# Substitutions in a minibinder against an Opisthorchiidae MD-2-related protein

The target was an MD-2-related lipid-recognition domain-containing protein from Opisthorchiidae, a family of parasitic flukes.

Target sequence: MQTIILLIGVCCCSQVRGQPKWKDCSDRTGVVTTFTIKECPREPCVLAAGHKITGRIEFVSTRSHKDVVIWMSIPIVFGLRKWIKLPYPYSDGCRYATPHCPIQRGLKYTVEVQAIVPKVKYNGSAQLSLYDSKNYKIVCVDLRLIIQ

Starting binder sequence: QETEIEKQKKIFVKKLKKKVRKLLKNGNKEKAKKMLEKVLKILEKVLKETEDENQQKQIKFFIKVVKKLLKALA

The predicted pose of the binder on its target:
Amino acid sequence: MQTIILLIGVCCCSQVRGQPKWKDCSDRTGVVTTFTIKECPREPCVLAAGHKITGRIEFVSTRSHKDVVIWMSIPIVFGLRKWIKLPYPYSDGCRYATPHCPIQRGLKYTVEVQAIVPKVKYNGSAQLSLYDSKNYKIVCVDLRLIIQ
Amino acid sequence: QETEIEKQKKIFVKKLKKKVRKLLKNGNKEKAKKMLEKVLKILEKVLKETEDENQQKQIKFFIKVVKKLLKALA
Repeated sequence: MQTIILLIGVCCCSQVRGQPKWKDCSDRTGVVTTFTIKECPREPCVLAAGHKITGRIEFVSTRSHKDVVIWMSIPIVFGLRKWIKLPYPYSDGCRYATPHCPIQRGLKYTVEVQAIVPKVKYNGSAQLSLYDSKNYKIVCVDLRLIIQ
Repeated sequence: QETEIEKQKKIFVKKLKKKVRKLLKNGNKEKAKKMLEKVLKILEKVLKETEDENQQKQIKFFIKVVKKLLKALA
């Protein structure tokens, strides 16, 4: 016997709250407080190849950084990752940071991330990472990414 | 402070050698060779697709490690 309450309960448990599921992979370099993708209102996060997407990452860094470079990465083999810097100007996170760079340790920042979804099929783990130009990690989010 | 490049080098070398040693302990020398050949093909493809100079150097290092292991198993 199914009730309307049970069906509603199942829908609530299976729904994505308008945000992709993500994990903080910053280790101890910072803390990600919020991550959203405008074009991914619910799980699973399915992105259309060749389309523009807008993400937002809100974080606090444990260190100060002069600048912000935005990277994506995917796993390859034996812990190796393929690193993909966003194309300029989207790779320059300071253009899209609030408040503006530099990044002061202990203060909250929001960086808007804009990207064109590559024209590939993908279903797996991906990481969005913020580094400075000296290659020190600032923050990292891990998410499941589906590209059709 | 250790860079991300040095961390990835250590992780890759450690995991790769561990897998090869496990296969050799189990008498699977041919499987170890085939796995290393597949890894080499993947790394060579990724190298061709990589424009960043630092990543190219890193991938070239991993290719050298895999080739050295293949030579040792020949």

The site centred on target residues I76 to W83, where a loop carrying F78 and G79 joined two strand segments. The binder, a three-helix protein of 74 residues, lay against this stretch and reached target Y131 and Y136 with its N-terminal end. All structures and binding outcomes here were computed, not measured. Each variant was made from, and compared with, the best design so far, called the reference.

## 1. I59Y

With I59Y, predicted binding rose sharply. Binder I59, in helix 3, had made no stable contact, whereas tyrosine hydrogen-bonded to the backbone of target R81 and W83. Its longer reach and hydroxyl probably let it engage polar groups along the strand. This variant became the reference.

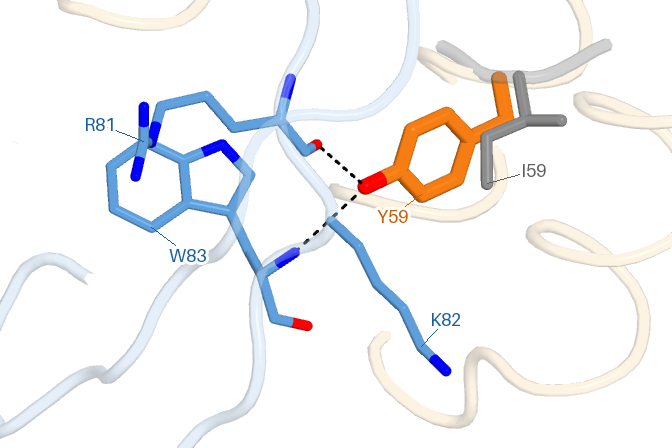
Binder I59Y, with the old side chain in gray, the new one in orange, and target R81, K82 and W83 in blue. Each close-up shows one of several predicted models, with close polar atoms joined by dashes; the text goes by what most predictions agree on, which may be fewer bonds.

## 2. K15Y and F62Q

The pair K15Y and F62Q underperformed the reference in the predictions and was dropped. Binder position 15, in helix 1, still lay against target F78, and position 62, in helix 3, against target L80. Polar glutamine may have suited that leucine less well than phenylalanine did, but neither substitution was tested alone.

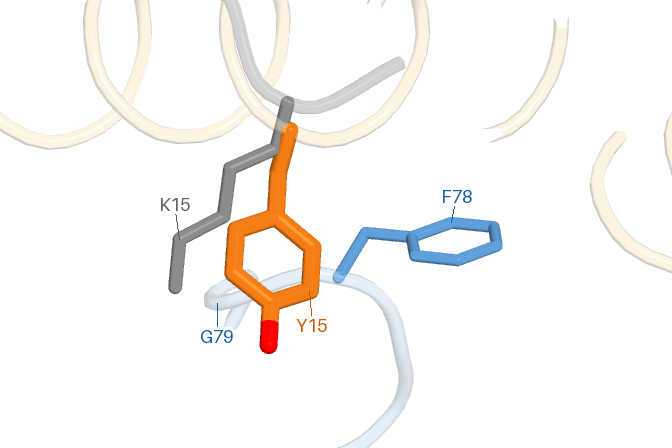
Binder K15Y beside target F78 and G79.

## 3. Y59L

The Y59L variant was predicted to be a weaker binder than the reference. Leucine only grazed target L80, and the hydrogen bonds to the backbone of target R81 and W83 disappeared. This suggested that hydrophobic bulk could not replace the hydroxyl-bearing ring. Binder Y59 was retained.

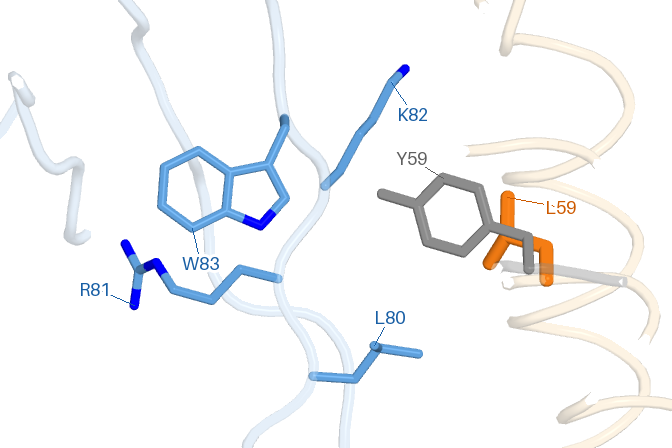
Binder Y59L with target L80, R81, K82 and W83.

## 4. K19F and L43F

Against the reference, K19F with L43F was predicted to give a much poorer binder. Binder F19, in helix 1, met target F78 as lysine had. In helix 2, binder F43 pressed against target I76, V77 and L80, where leucine had made little contact, but binder M35 lost target F78 and binder I42 lost target V77. The added rings may have crowded their neighbours, and neither was kept.

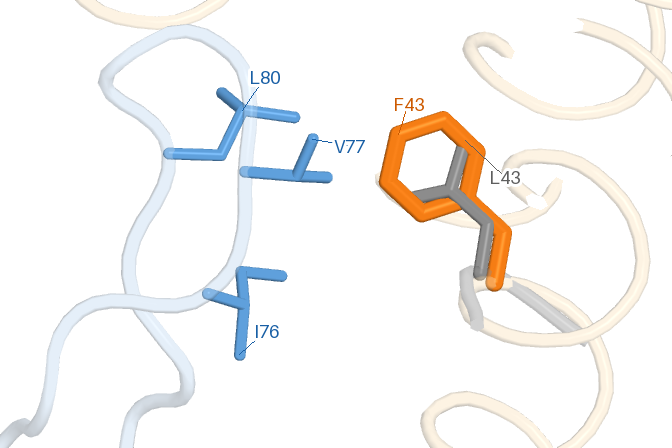
Binder L43F with target I76, V77 and L80.

## 5. Q1F and E4V

Modelled binding went down with Q1F and E4V. At the binder's N-terminus, F1 stayed against target R63 and Y136 but lacked glutamine's hydrogen bond to R63. In helix 1, binder V4 stayed against target W83 and Y131 but lacked glutamate's hydrogen bond to Y131. Either polar loss could have contributed, and the reference stood.

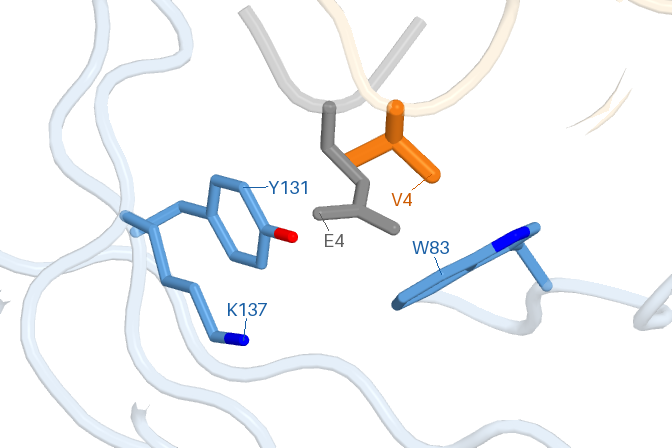
Binder E4V near target W83, Y131 and K137.

## 6. E4K and L43I

Together, E4K and L43I outperformed the reference in predicted binding. Binder K4 gave up the hydrogen bond to target Y131, but extended its packing from target W83 and Y131 to W71 and N135, and formed a backbone-to-backbone hydrogen bond with N135. Lysine's long, positively charged side chain plausibly suited these aromatic surroundings. Binder I43 also settled against target L80, so the credit could not be assigned. Both substitutions were carried forward.

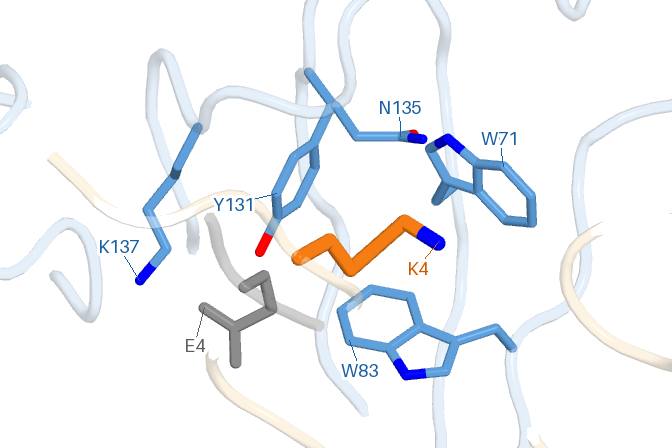
Binder E4K among target W71, W83, Y131, N135 and K137.

## 7. Q1N and F12M

The variant with Q1N and F12M was a far weaker predicted binder than the reference and was discarded. The shorter binder N1 lost hydrogen bonds to target R63 and the backbone of target K137. In helix 1, binder M12 merely brushed target F78 and L80, against which phenylalanine had packed. Either reduced reach or the missing ring may have mattered.

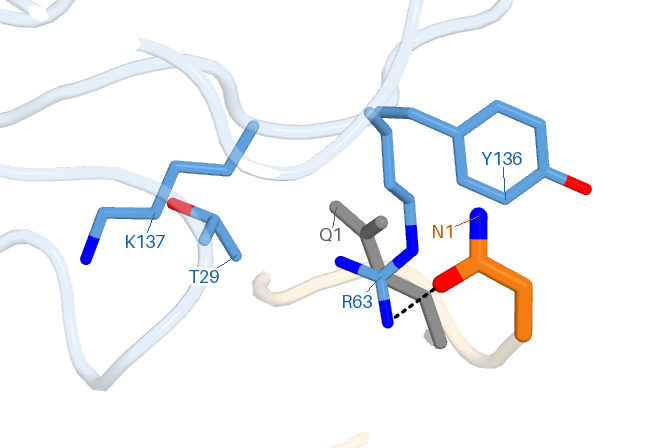
Binder Q1N with target T29, R63, Y136 and K137.

## 8. V39T

V39T was predicted to leave binding about unchanged. In helix 2, threonine kept valine's contact with target F78 and added target V77. Their similar branched shapes may explain why the hydroxyl was tolerated. The reference kept V39.

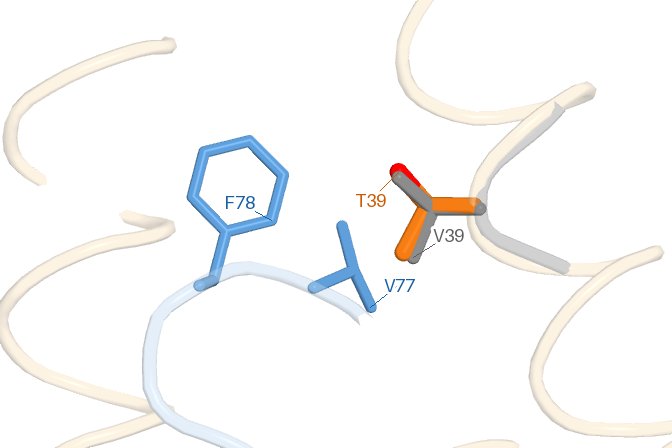
Binder V39T beside target V77 and F78.

## 9. E2N

With E2N, predicted binding fell. Binder E2, in the N-terminal loop, had only skimmed target N135 and Y136, and asparagine made no lasting contact, so direct interactions explained little. Nearby, however, binder Q1 and K4 lost their hydrogen bonds to target R63 and N135, respectively. Glutamate may have helped position this segment, and it was retained.

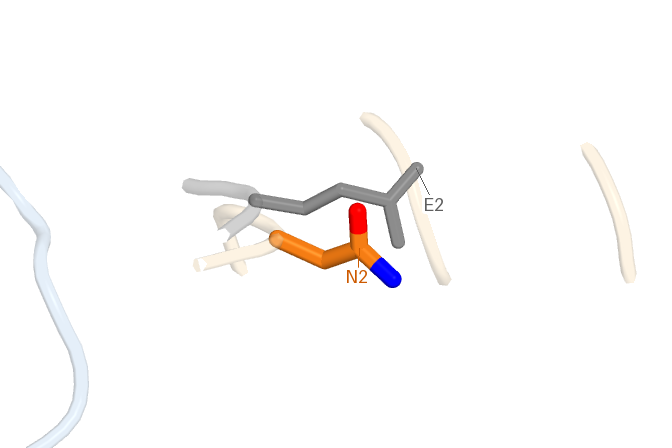
Binder E2N, with no target residue close enough to be drawn.

## 10. T3L

T3L fell far short of the reference in modelled binding and was not kept. Like threonine, leucine at this loop position lay against target N135 and Y136. However, binder K4 lost its packing and backbone hydrogen bond with target N135, and binder Q8 lost its hydrogen bond to the backbone of target G79. The larger, nonpolar side chain may have unsettled the start of helix 1.

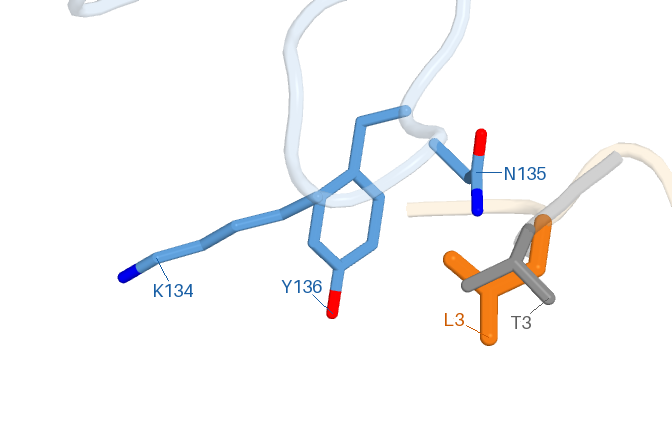
Binder T3L with target K134, N135 and Y136.

## 11. K4E and Y59I

The K4E and Y59I variant, which restored two starting residues, was predicted to bind much more weakly than the reference. Binder E4 hydrogen-bonded to target Y131 and formed a salt bridge with target K137, but lost target W71, W83 and N135. Binder I59 retained none of tyrosine's contacts. The earlier single substitutions implicated position 59, although position 4 may also have contributed. Neither reversion was adopted.

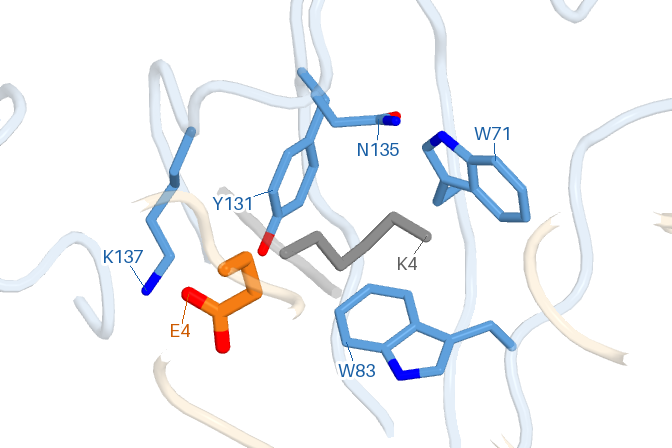
Binder K4E among target W71, W83, Y131, N135 and K137.

## 12. L16F

Relative to the reference, L16F left expected binding about the same. Both side chains rested on target F78 from helix 1, so the ring apparently added little to an existing hydrophobic contact. Binder Q8 lost its hydrogen bond to the target G79 backbone without evident cost. The reference kept L16.

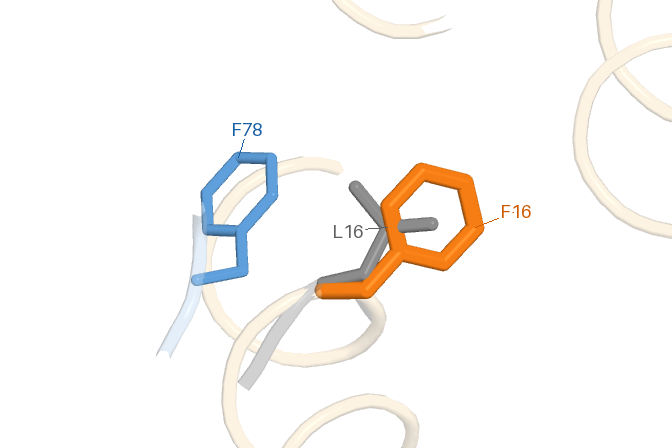
Binder L16F beside target F78.

## 13. V39I and Y59A

Computed binding dropped steeply with V39I and Y59A. Binder I39 preserved contact with target F78, whereas binder A59 reached neither target L80 nor the backbone of target R81 and W83. Removing tyrosine was the likelier cause, given the other variants at position 59, but V39I was not isolated. Both were set aside.

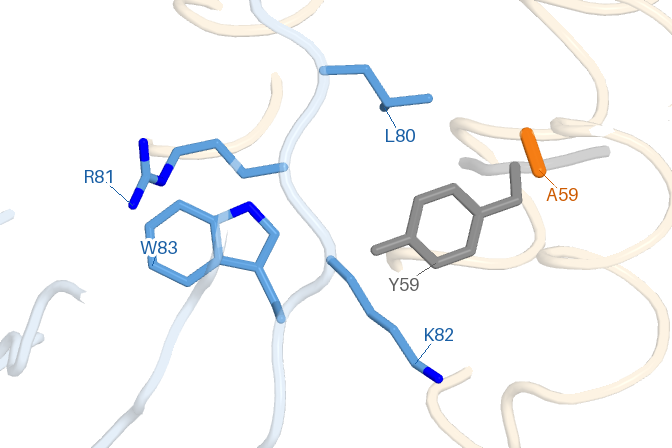
Binder Y59A with target L80, R81, K82 and W83.

## 14. I11V and I42E

The combination of I11V and I42E trailed the reference in predicted binding and was dropped. Binder V11, in helix 1, still met target G79. In helix 2, binder I42 had packed against target V77, while glutamate only grazed target I76. A charge beside these nonpolar residues was plausibly unfavorable, though the smaller residue at position 11 may also have counted.

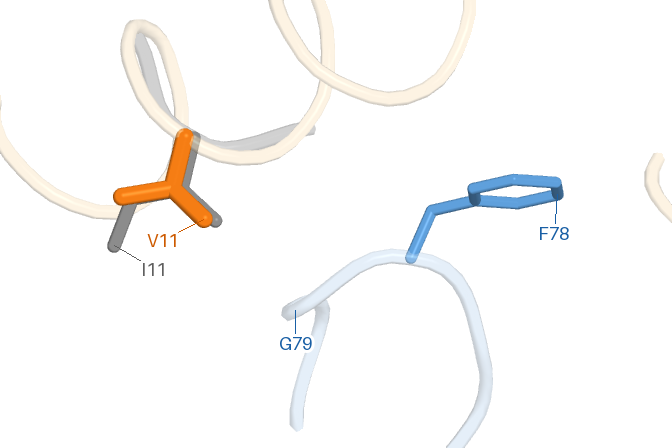
Binder I11V near target F78 and G79.

## 15. V46D and Q55W

The variant carrying V46D and Q55W was modelled as a far weaker binder than the reference. In helix 2, binder D46 exchanged packing against target I76 and K82 for a salt bridge with K82. In helix 3, binder W55 contacted target W71 and W83, as glutamine had. Binder Y59 lost target L80 and its hydrogen bond to target R81. Lost hydrophobic cover or added bulk may have outweighed the charge pair, and neither substitution was kept.

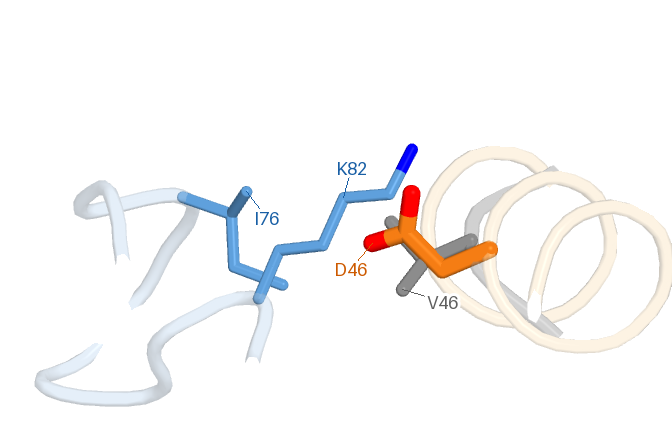
Binder V46D with target I76 and K82.

## 16. F12Y and D52R

F12Y with D52R was predicted to leave the binder much poorer than the reference. Binder Y12 lay against target G79 and L80 instead of F78 and L80. In the loop before helix 3, binder R52 contacted target W71 and hydrogen-bonded to target N135, but aspartate's salt bridge to target K85 was gone. The binder also shifted on the target and lost N-terminal contacts, obscuring each substitution's role. The reference stood.

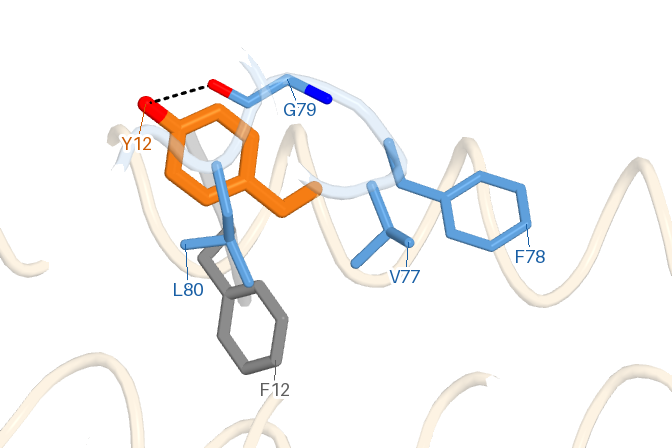
Binder F12Y with target V77, F78, G79 and L80.

## 17. Q1W and I43V

Predicted binding declined with Q1W and I43V, and neither was retained. Binder W1 added contact with target H65 but lost the hydrogen bonds to target R63 and the target K137 backbone. Binder V43 still touched target L80. The result fitted a polar role for binder Q1, although the smaller side chain at position 43 could also have been responsible.

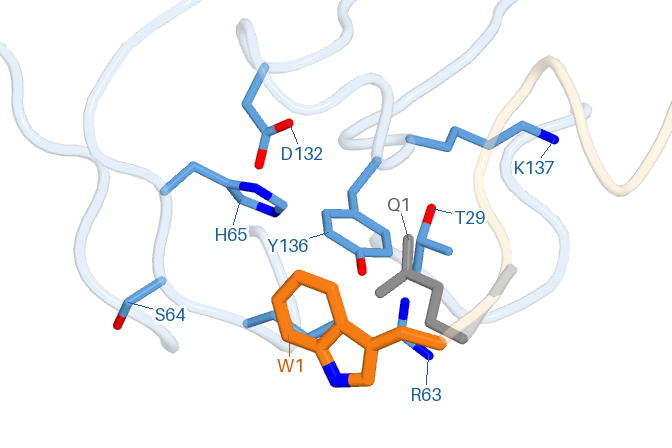
Binder Q1W among target residues including R63, H65, Y136 and K137.

## 18. Q8E and I42L

Q8E and I42L together surpassed the reference in predicted binding. In helix 1, binder E8 kept contact with target L80 and hydrogen bonds to target W83 and the target R81 backbone. It lost the bond to target G79 but gained packing against target W83. Binder L42 only brushed target I76 and V77, where isoleucine had packed against V77. Glutamate may have accepted hydrogen bonds more favorably, but the contacts did not clearly explain the gain. Both substitutions were carried forward.

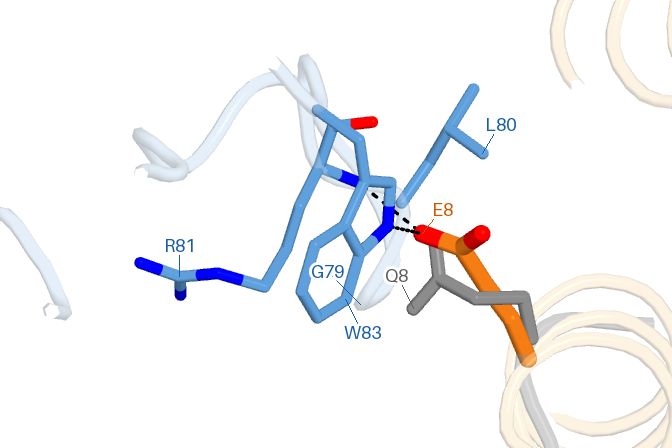
Binder Q8E with target G79, L80, R81 and W83.

## The final design and what the target favored

The best design combined E4K, Q8E, I42L, L43I and I59Y. It was predicted to bind far better than the starting design, and its interface was modelled with confidence.

Final binder sequence: QETKIEKEKKIFVKKLKKKVRKLLKNGNKEKAKKMLEKVLKLIEKVLKETEDENQQKQYKFFIKVVKKLLKALA

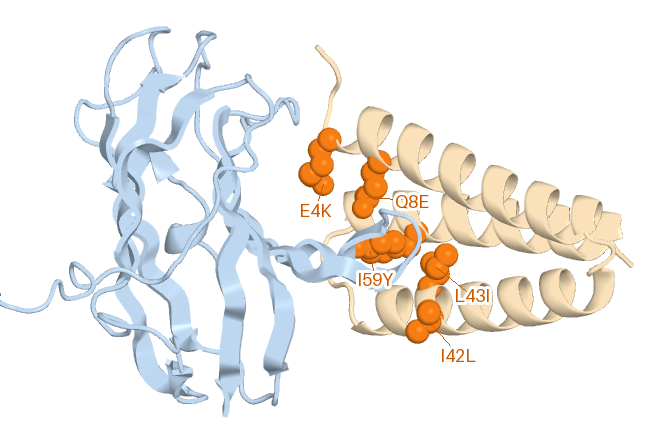
The final complex, with the target in pale blue, the binder in pale orange, and side chains that differ from the start as orange spheres.

The predictions most clearly favored tyrosine at binder position 59, reaching the backbone of target R81 and W83. They also favored designs with binder K4 among target W71, W83 and Y131, and binder E8 bonded to target R81 and W83, although each arrived with another substitution.

Around target I76, V77, F78 and L80, the favored surface was largely hydrophobic, with aromatic binder F12 and F62 alongside L16, M35, V39, I43 and V46. Threonine at 39 and phenylalanine at 16 were tolerated without benefit. Binder K7, E49 and D52 supplied complementary charges for target D27, K82 and K85, respectively, and the polar binder segment Q1, E2 and T3 was best left intact.

The predictions argued against aliphatic residues at binder position 59, asparagine at 2 and leucine at 3. Paired substitutions suggested, less certainly, avoiding added rings at 19 and 43, acidic residues at 42 and 46, replacement of F12, and charge reversal at 52. Overall, they favored side chains that fitted this hydrophobic stretch while preserving the hydrogen bonds beside it.